Designing a minibinder against a Xanthomonadales secreted protein

The target is a secreted protein from Xanthomonadales, or possibly one domain of it.

Target sequence: MATIDSFVPAGSKALDTQRGDLTGAGHSDALVVISPPATGNEKLGEGQPRRVLLLTQNADGSVQKAAENNRIVPCARCGGLAGDPYAFSRVQPGQFTISISGGSRERWADDFTFKYSADKQTWLLDKVVRDLSDTETEQHNTLELTDKDFGTVTFQDFDPVTLKKVAALDEAGAQKQN

The site lies across several strands and their neighbouring loops, and the binder is a 76-residue miniprotein.

Starting design: MEYPKIYEFEVEYKGKLYPILVEVDEDNRAVITIEGGDSLPPDLLVVDLDNPDDIAKIPRFLLYKIMKAIRRLENQ

Predicted starting complex, target first:
């Protein structure tokens, strides 16, 4: 507990802390999503992205920062009218998934799954599921990406902007309804 | 610490309000119970977040609304 807190800078908050075995080696590791300080003046679409830290447990029980990324989780006001885009994360032995979602009438959602590579001693992007849905017509498109689509990408280097986009919905929205 | 942590609230989804119960244990494992509606298979749907088959039973955007609501309650 106290050792995880040392990785949260003064003025920042741990938005989410997910404990689990990030490497598959049976250690008590942690994924921490850190929200930077808000200025109070942020408008929709403004603010600093969150940092995601991967903390691995040492043999002595202390934790160390093994990796970080500040491009996966957008700012608190960067999810559109749906609000904060951060949904949740899951940790399972040797892997984790970060889920974000947002939008307004058209809702988007992304699940990013990473797996630990013992050979590279780091986490590699394993799978991405992207959704686009219209809340009024209930149309949706889904895109699943694997390493055949994005190659070898580490968690630390990953930027969702580089990914293939979900195909646009066929309808123009509510204007087609009675 | 008292476990499980219990969150009770309602979520609007596709024009209907669903009563939600979430139990979170000391290992941060969560089980979501959604009390029935005509658009869900049983009167009561139970989703264990560690079970992918359970996650597949719930619409993703409903799940995300639930998880965002839990986080807002945790930060109160």
């Amino acid at each position: 507990m106290a050792t995880i807190d040392s990785f949260v800078p003064a003025g920042s908050k741990a938005l989410d802390t997910q404990r689990g075995d990030l490497t598959g080696a049976g250690h008590s590791d942690a994924l921490v999503v850190i929200s930077p300080p808000a200025t109070g003046n942020e408008k929709l679409g403004e603010g600093q992205p969150r940092r995601v830290l991967l903390l691995t447990q040492n043999a002595d029980g202390s934790v160390q920062k093994a990796a970080e990324n500040n491009r996966i989780v957008p700012c608190a006001r960067c999810g559109g009218l749906a609000g904060d885009p951060y949904a949740f994360s899951r940790v399972q032995p040797g892997q984790f998934t970060i889920s974000i979602s947002g939008g307004s009438r058209e809702r988007w959602a992304d699940d990013f799954t990473f797996k630990y590579s013992a050979d590279k001693q780091t986490w590699l992007l394993d799978k991405v599921v992207r959704d686009l849905s219209d809340t009024e017509t209930e149309q949706h498109n889904t895109l699943e990406l694997t390493d055949k689509d994005f190659g070898t990408v580490t968690f630390q280097d990953f930027d969702p902007v580089t990914l293939k986009k979900v195909a646009a919905l066929d309808e123009a929205g509510a204007q087609k309804q009675n | 610490m008292e476990y499980p942590k219990i969150y009770e609230f309602e979520v609007e989804y596709k024009g209907k309000l669903y009563p939600i119960l979430v139990e979170v244990d000391e290992d941060n494992r969560a089980v979501i119970t959604i009390e029935g509606g005509d658009s869900l298979p049983p009167d009561l749907l139970v989703v264990d977040l560690d079970n992918p088959d359970d996650i597949a039973k719930i619409p993703r955007f409903l799940l995300y609304k639930i998880m965002k609501a839990i986080r807002r309650l945790e930060n109160q």

The target's strands offer the nonpolar Ala87, Phe88 and Ala109, the basic Arg90 and Arg107, and the acidic Asp111, Asp131 and Glu138. The starting binder meets them mainly through a helix. All structures and binding outcomes here are computed, not measured. Each design modifies the baseline, the best design so far, and residues belong to the binder unless identified as the target's.

Design 1 makes Val24→Ile and gives a predicted gain. Neither side chain at this strand position keeps contact with the target, so the extra methyl group may act through the binder's own packing. Ile24 joins the baseline.

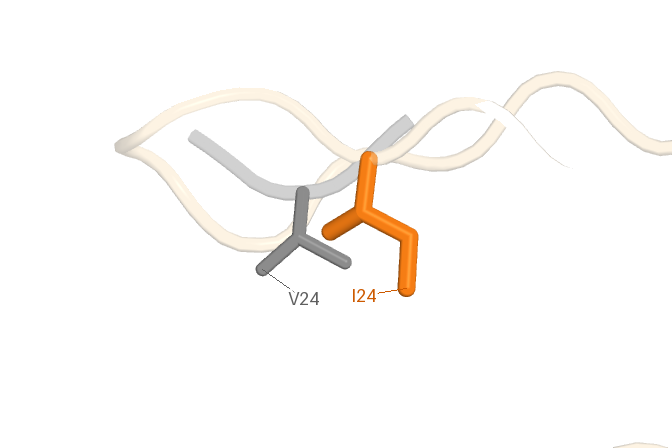
Val24→Ile, with the old side chain gray and the new one orange; target residues, blue in other close-ups, are too distant to appear. Dashes in these pictures mark polar contacts in a single prediction; the text counts only contacts that most of the models share.

Design 2 combines Lys14→Tyr, Pro52→Arg and Arg60→His, and predicted binding is much weaker. In the baseline, loop residues Lys14 and Pro52 rest against target Glu138 and Gln92, respectively, while Arg60 on the helix forms salt bridges with target Asp111 and Asp131. A shorter, mostly neutral histidine would probably lose those bridges, but the variant cannot be placed reliably and no substitution is isolated. The baseline stands.

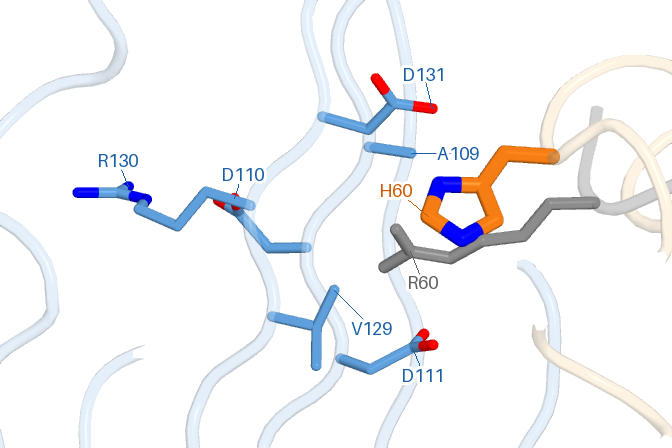
Arg60→His, with target Asp111, Val129 and Asp131.

Design 3, Ile20→Ala, is predicted to be advantageous and is kept. This strand position has no lasting target contact before or after. Elsewhere, Tyr64 gains a hydrogen bond to target Ser99 and loses its packing against target Ser101, suggesting an indirect effect.

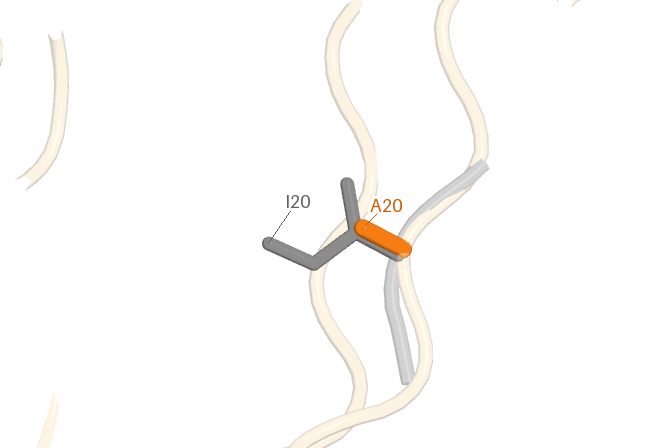
Ile20→Ala, with no target residue near enough to draw.

Design 4 tries Lys65→Gln, with a large predicted loss. Lys65, on the helix, sits near the like-charged target Arg107, whereas glutamine makes no stable contact. Glu12 gains a salt bridge to that arginine, but Arg60 lets go of target Val129 and Tyr64 loses its bond to target Ser99. These mixed changes do not clearly explain the loss. Lys65 stays.

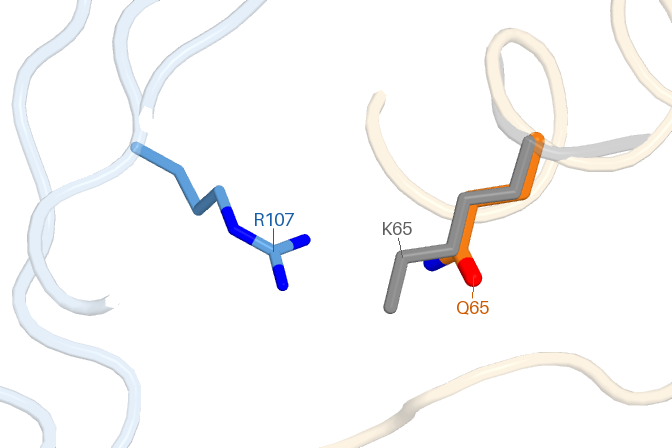
Lys65→Gln beside target Arg107.

Design 5 brings Leu49→His, Phe61→Leu and Leu63→Lys, a set predicted to be severely damaging. Loop residue Leu49 only grazes the target, but on the helix Phe61 lies against target Arg107, Trp108, Ala109, Asp131 and Ser133, and Leu63 against target Phe88. Shrinking one hydrophobic side chain and charging another may undo this packing, although there is no reliable model of the new complex. The set is discarded.

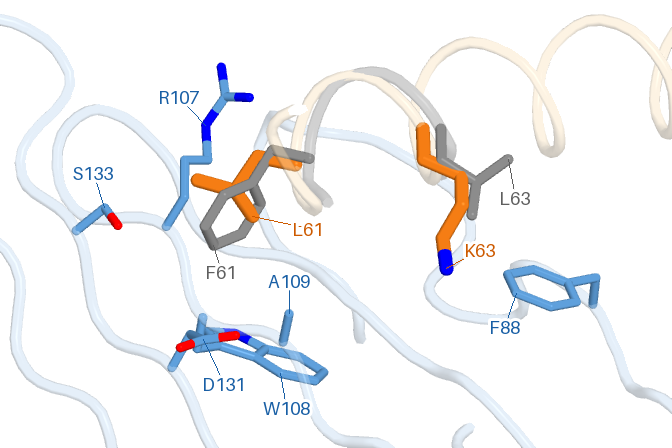
Phe61→Leu and Leu63→Lys, with target Phe88, Arg107, Trp108 and Ala109.

In design 6, Tyr64→Lys makes predicted binding far weaker. From the helix, the tyrosine covers target Ala87, Phe88 and Ala109 and hydrogen-bonds to target Ser99 and Asp111. With lysine, no dependable binding arrangement emerges. A flexible, charged chain probably cannot replace a ring that serves both nonpolar and polar neighbours, and Tyr64 is retained.

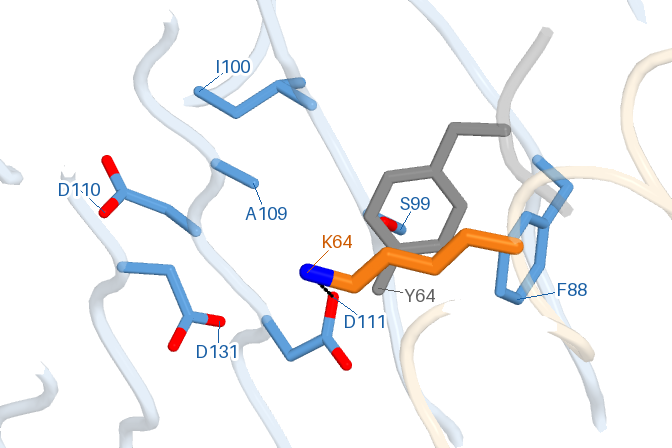
Tyr64→Lys among target Phe88, Ser99, Ala109 and Asp111.

Design 7 makes Lys57→Asp, Phe61→Trp and Leu63→Phe, for a predicted gain. The binder shifts: Trp61 keeps target Arg107 but trades the other Phe61 contacts for target Thr135, position 63 leaves target Phe88, and loop position 57 now brushes target Asn178. Tyr13 gains a hydrogen bond to target Glu138, Pro52 moves from target Gln92 to target Arg90, and Pro59 meets target Gln177. Tryptophan's broad ring suits an arginine neighbour, but the benefit may come from the overall repositioning. All three substitutions enter the baseline.

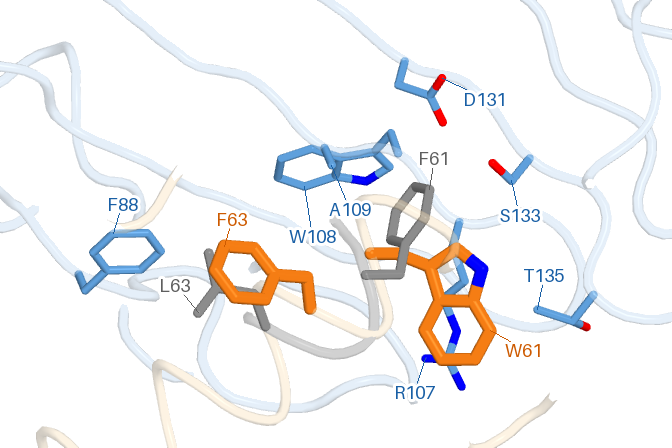
Phe61→Trp and Leu63→Phe, with target Phe88, Arg107 and Thr135.

Design 8 carries Asp50→Lys, Pro52→Trp and Lys65→Tyr, and the predicted loss is large. In the loop, Trp52 lies against target Phe88 and bonds through its backbone to target Arg90, the proline's former packing partner. Tyr65 only skims target Arg107. Losing proline's rigidity, or replacing an acid with a base near target Arg90, may outweigh the new contacts. None is kept.

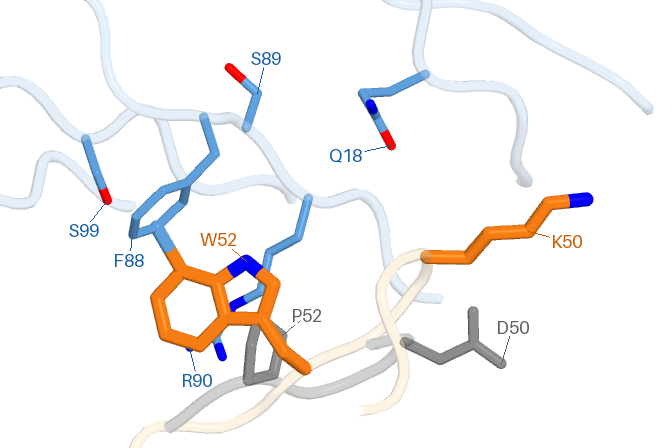
Pro52→Trp and Asp50→Lys, with target Gln18, Phe88 and Arg90.

With Arg29→Glu, Ile55→Phe and Lys65→Gln, design 9 has stronger predicted binding and becomes the baseline. Strand position 29 remains out of contact, loop position 55 now lightly touches target Asp111, and Gln65 removes a positive charge near target Arg107. Arg60 gains packing against target Val129, and Tyr64 against target Ile100. Lys65→Gln alone is very damaging in the prediction for design 4, so either its effect depends on context or its companions compensate.

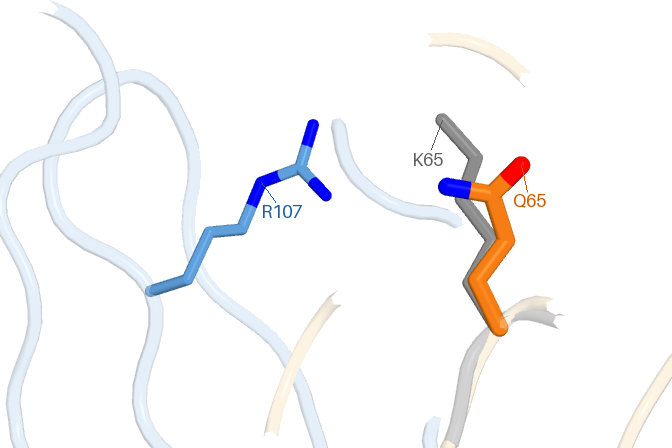
Lys65→Gln, with target Arg107.

Design 10 introduces Tyr13→Arg, Ile58→Leu and Phe63→Tyr, and predicted binding is weaker. Strand position 13 exchanges its hydrogen bond to target Glu138 for a salt bridge, Tyr63 engages target Phe88 and Arg90, and loop position 58 loses a faint contact with target Gln177. Meanwhile, Pro52, Arg60 and Tyr64 each lose some packing, which may cost more than the new polar contacts return. The baseline is unchanged.

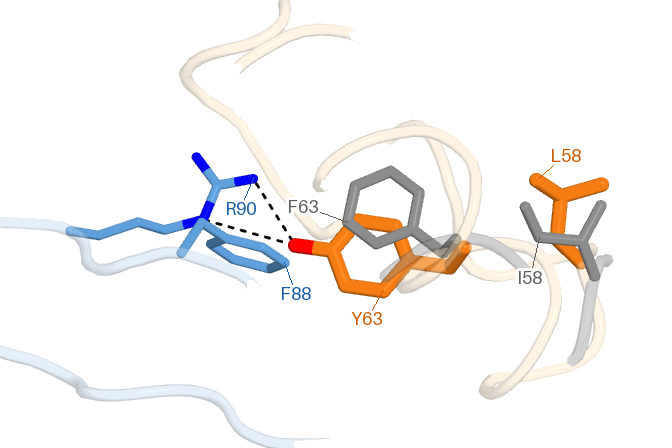
Phe63→Tyr and Ile58→Leu, with target Phe88 and Arg90.

Design 11 alters loops through Leu40→Tyr, Asp50→Ser and Asn51→Leu, and is predicted to be highly damaging. Tyr40 reaches target Glu138, Gln177 and Asn178, where leucine makes little contact. However, the backbone hydrogen bond from position 50 to target Gln92 disappears, as does the bond from Asn51 to target Arg90. These polar links may matter more than the added packing. The set is dropped.

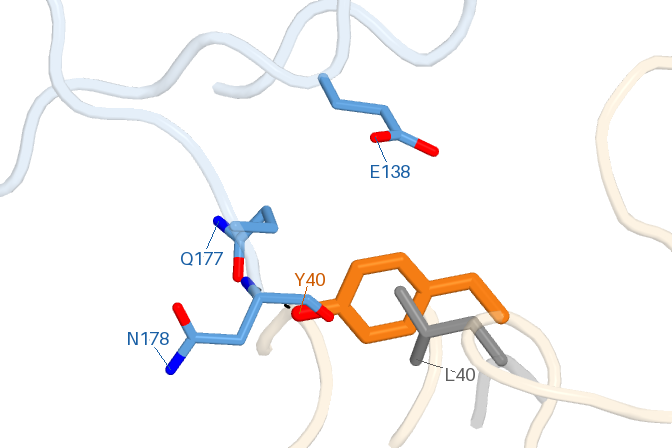
Leu40→Tyr, with target Glu138, Gln177 and Asn178.

Design 12, Lys14→Met, brings a predicted loss. Lysine lies along target Glu136 and Glu138 and forms a salt bridge with the latter. Methionine touches target Thr135 and Glu136 but lacks the charge that this acidic patch seems to prefer. Lys14 remains.

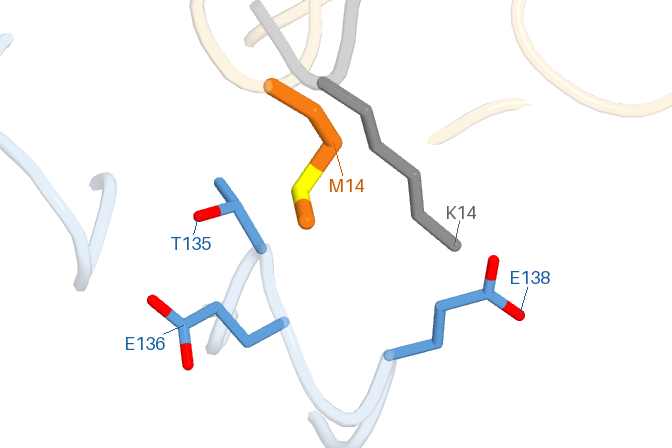
Lys14→Met near target Thr135, Glu136 and Glu138.

Design 13 tests Ile58→Leu alone, which is predicted to be tolerated, with essentially no change. Both isomers just graze target Gln177, and the baseline keeps Ile58. This suggests that the loss in design 10 involves its other substitutions.

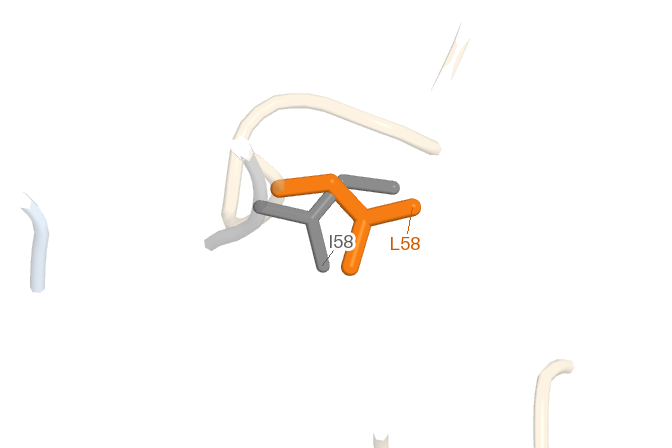
Ile58→Leu, with no target residue within drawing range.

Design 14 combines Ile58→Val, Phe63→Leu and Gln65→Met, weakening predicted binding. These positions have little or no target contact on either side of the change. Elsewhere, Asp53 approaches the like-charged target Asp111 and Tyr64 loses packing against target Ala87 and Ile100, so the cost may be indirect. The baseline holds.

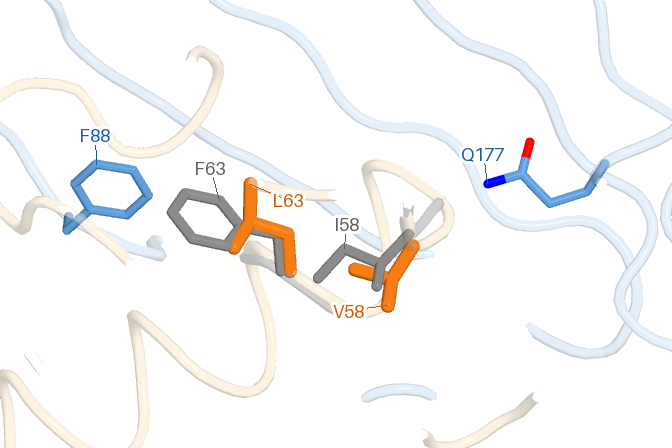
Ile58→Val and Phe63→Leu, with target Phe88 and Gln177.

In design 15, Tyr13→Phe, Lys14→Glu and Arg60→Tyr produce a large predicted loss. They remove the hydroxyl and the positive charge facing target Glu138, add an acid there, and eliminate the arginine paired with target Asp111. Poorer charge matching is a plausible cause, though the complex cannot be modelled with confidence. All three are rejected.

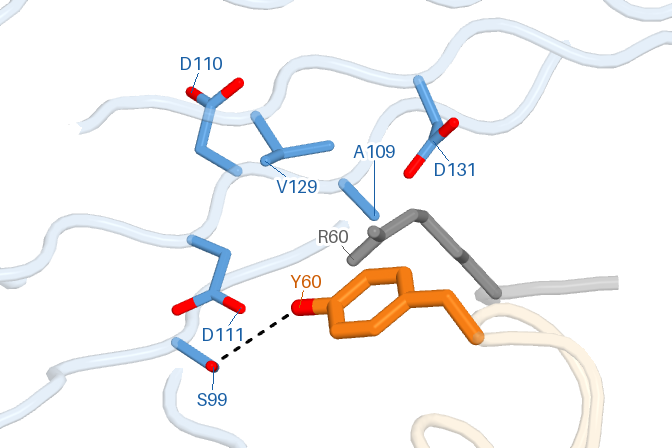
Arg60→Tyr, with target Asp111, Val129 and Asp131.

Design 16 makes Asn51→His, Ile58→Leu and Lys68→Asp, and is predicted to be damaging. His51 still meets target Gln92 but lacks the hydrogen bond to target Arg90, while position 58 changes little. On the helix, Asp68 still touches target Ala87 but loses lysine's bond to the backbone of target Asp84, probably because a carboxylate cannot donate one. Either missing bond could contribute, and the set is not kept.

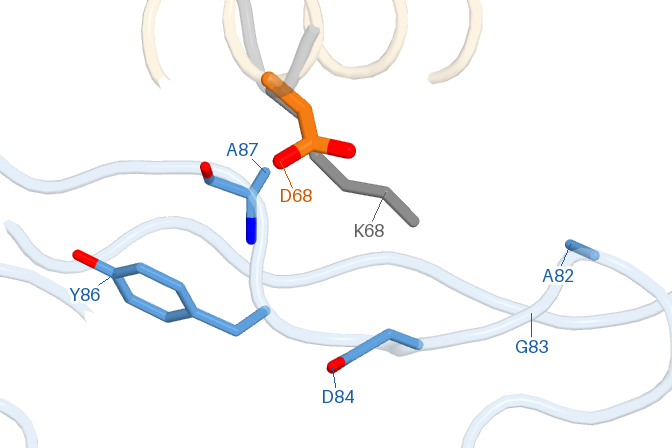
Lys68→Asp, with target Asp84, Tyr86 and Ala87.

Design 17 substitutes Arg72→Lys, and predicted binding is weaker. This helix arginine rests on target Leu15, forms a salt bridge with target Asp84 and bonds to the backbone of target Tyr86 and Ala87. Lysine sustains none of these contacts, suggesting that arginine's reach and multiple donors matter beyond its charge. Arg72 stays.

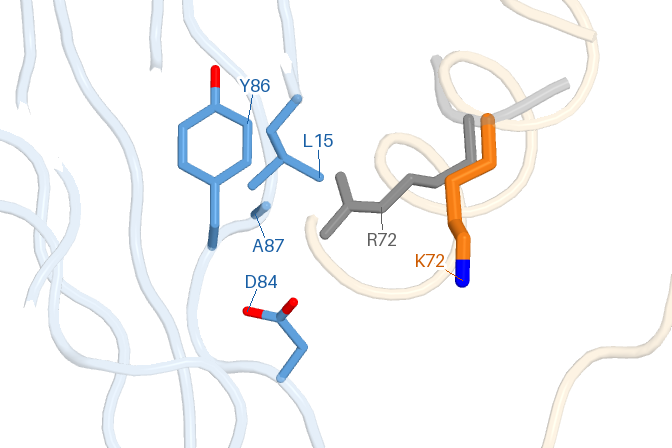
Arg72→Lys, with target Leu15, Asp84, Tyr86 and Ala87.

The best overall is design 9, whose predicted binding is far stronger than that of the start, with a confidently modelled interface. It carries Ile20→Ala, Val24→Ile, Arg29→Glu, Ile55→Phe, Lys57→Asp, Phe61→Trp, Leu63→Phe and Lys65→Gln.

Final design: MEYPKIYEFEVEYKGKLYPALVEIDEDNEAVITIEGGDSLPPDLLVVDLDNPDDFADIPRWLFYQIMKAIRRLENQ

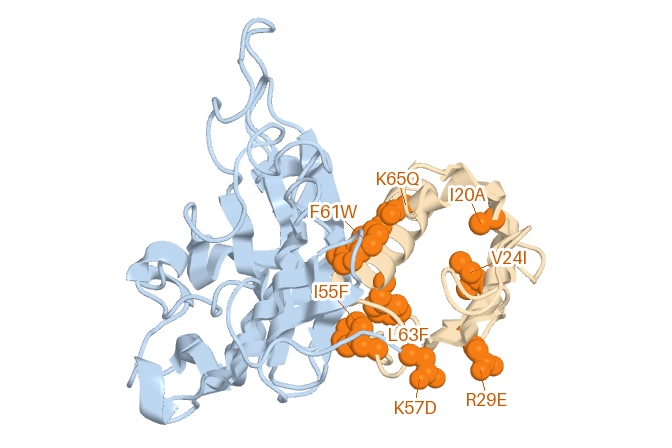
The final complex, with the target pale blue, the binder pale orange and side chains that differ from the start as orange spheres.

The predictions favor a helix that combines aromatic packing with long, basic side chains. Single substitutions best support tyrosine at 64, over target Phe88 and Ala109, and arginine at 72, beside target Asp84, along with a loop lysine at 14 facing target Glu138. Combined substitutions point less directly to arginine at 60 for target Asp111, a large aromatic at 61 for target Arg107, and lysine at 68 for the target backbone. They also favor keeping Asp50, Asn51 and Pro52 beside target Arg90 and Gln92.

The predictions disfavor replacing the aromatics at 61 and 64 with aliphatic or charged chains, removing positive charges from the acidic patches, and treating lysine as equivalent to arginine. Added contacts alone do not ensure a predicted gain, while substitutions away from the interface, such as alanine at 20 and isoleucine at 24, can provide one.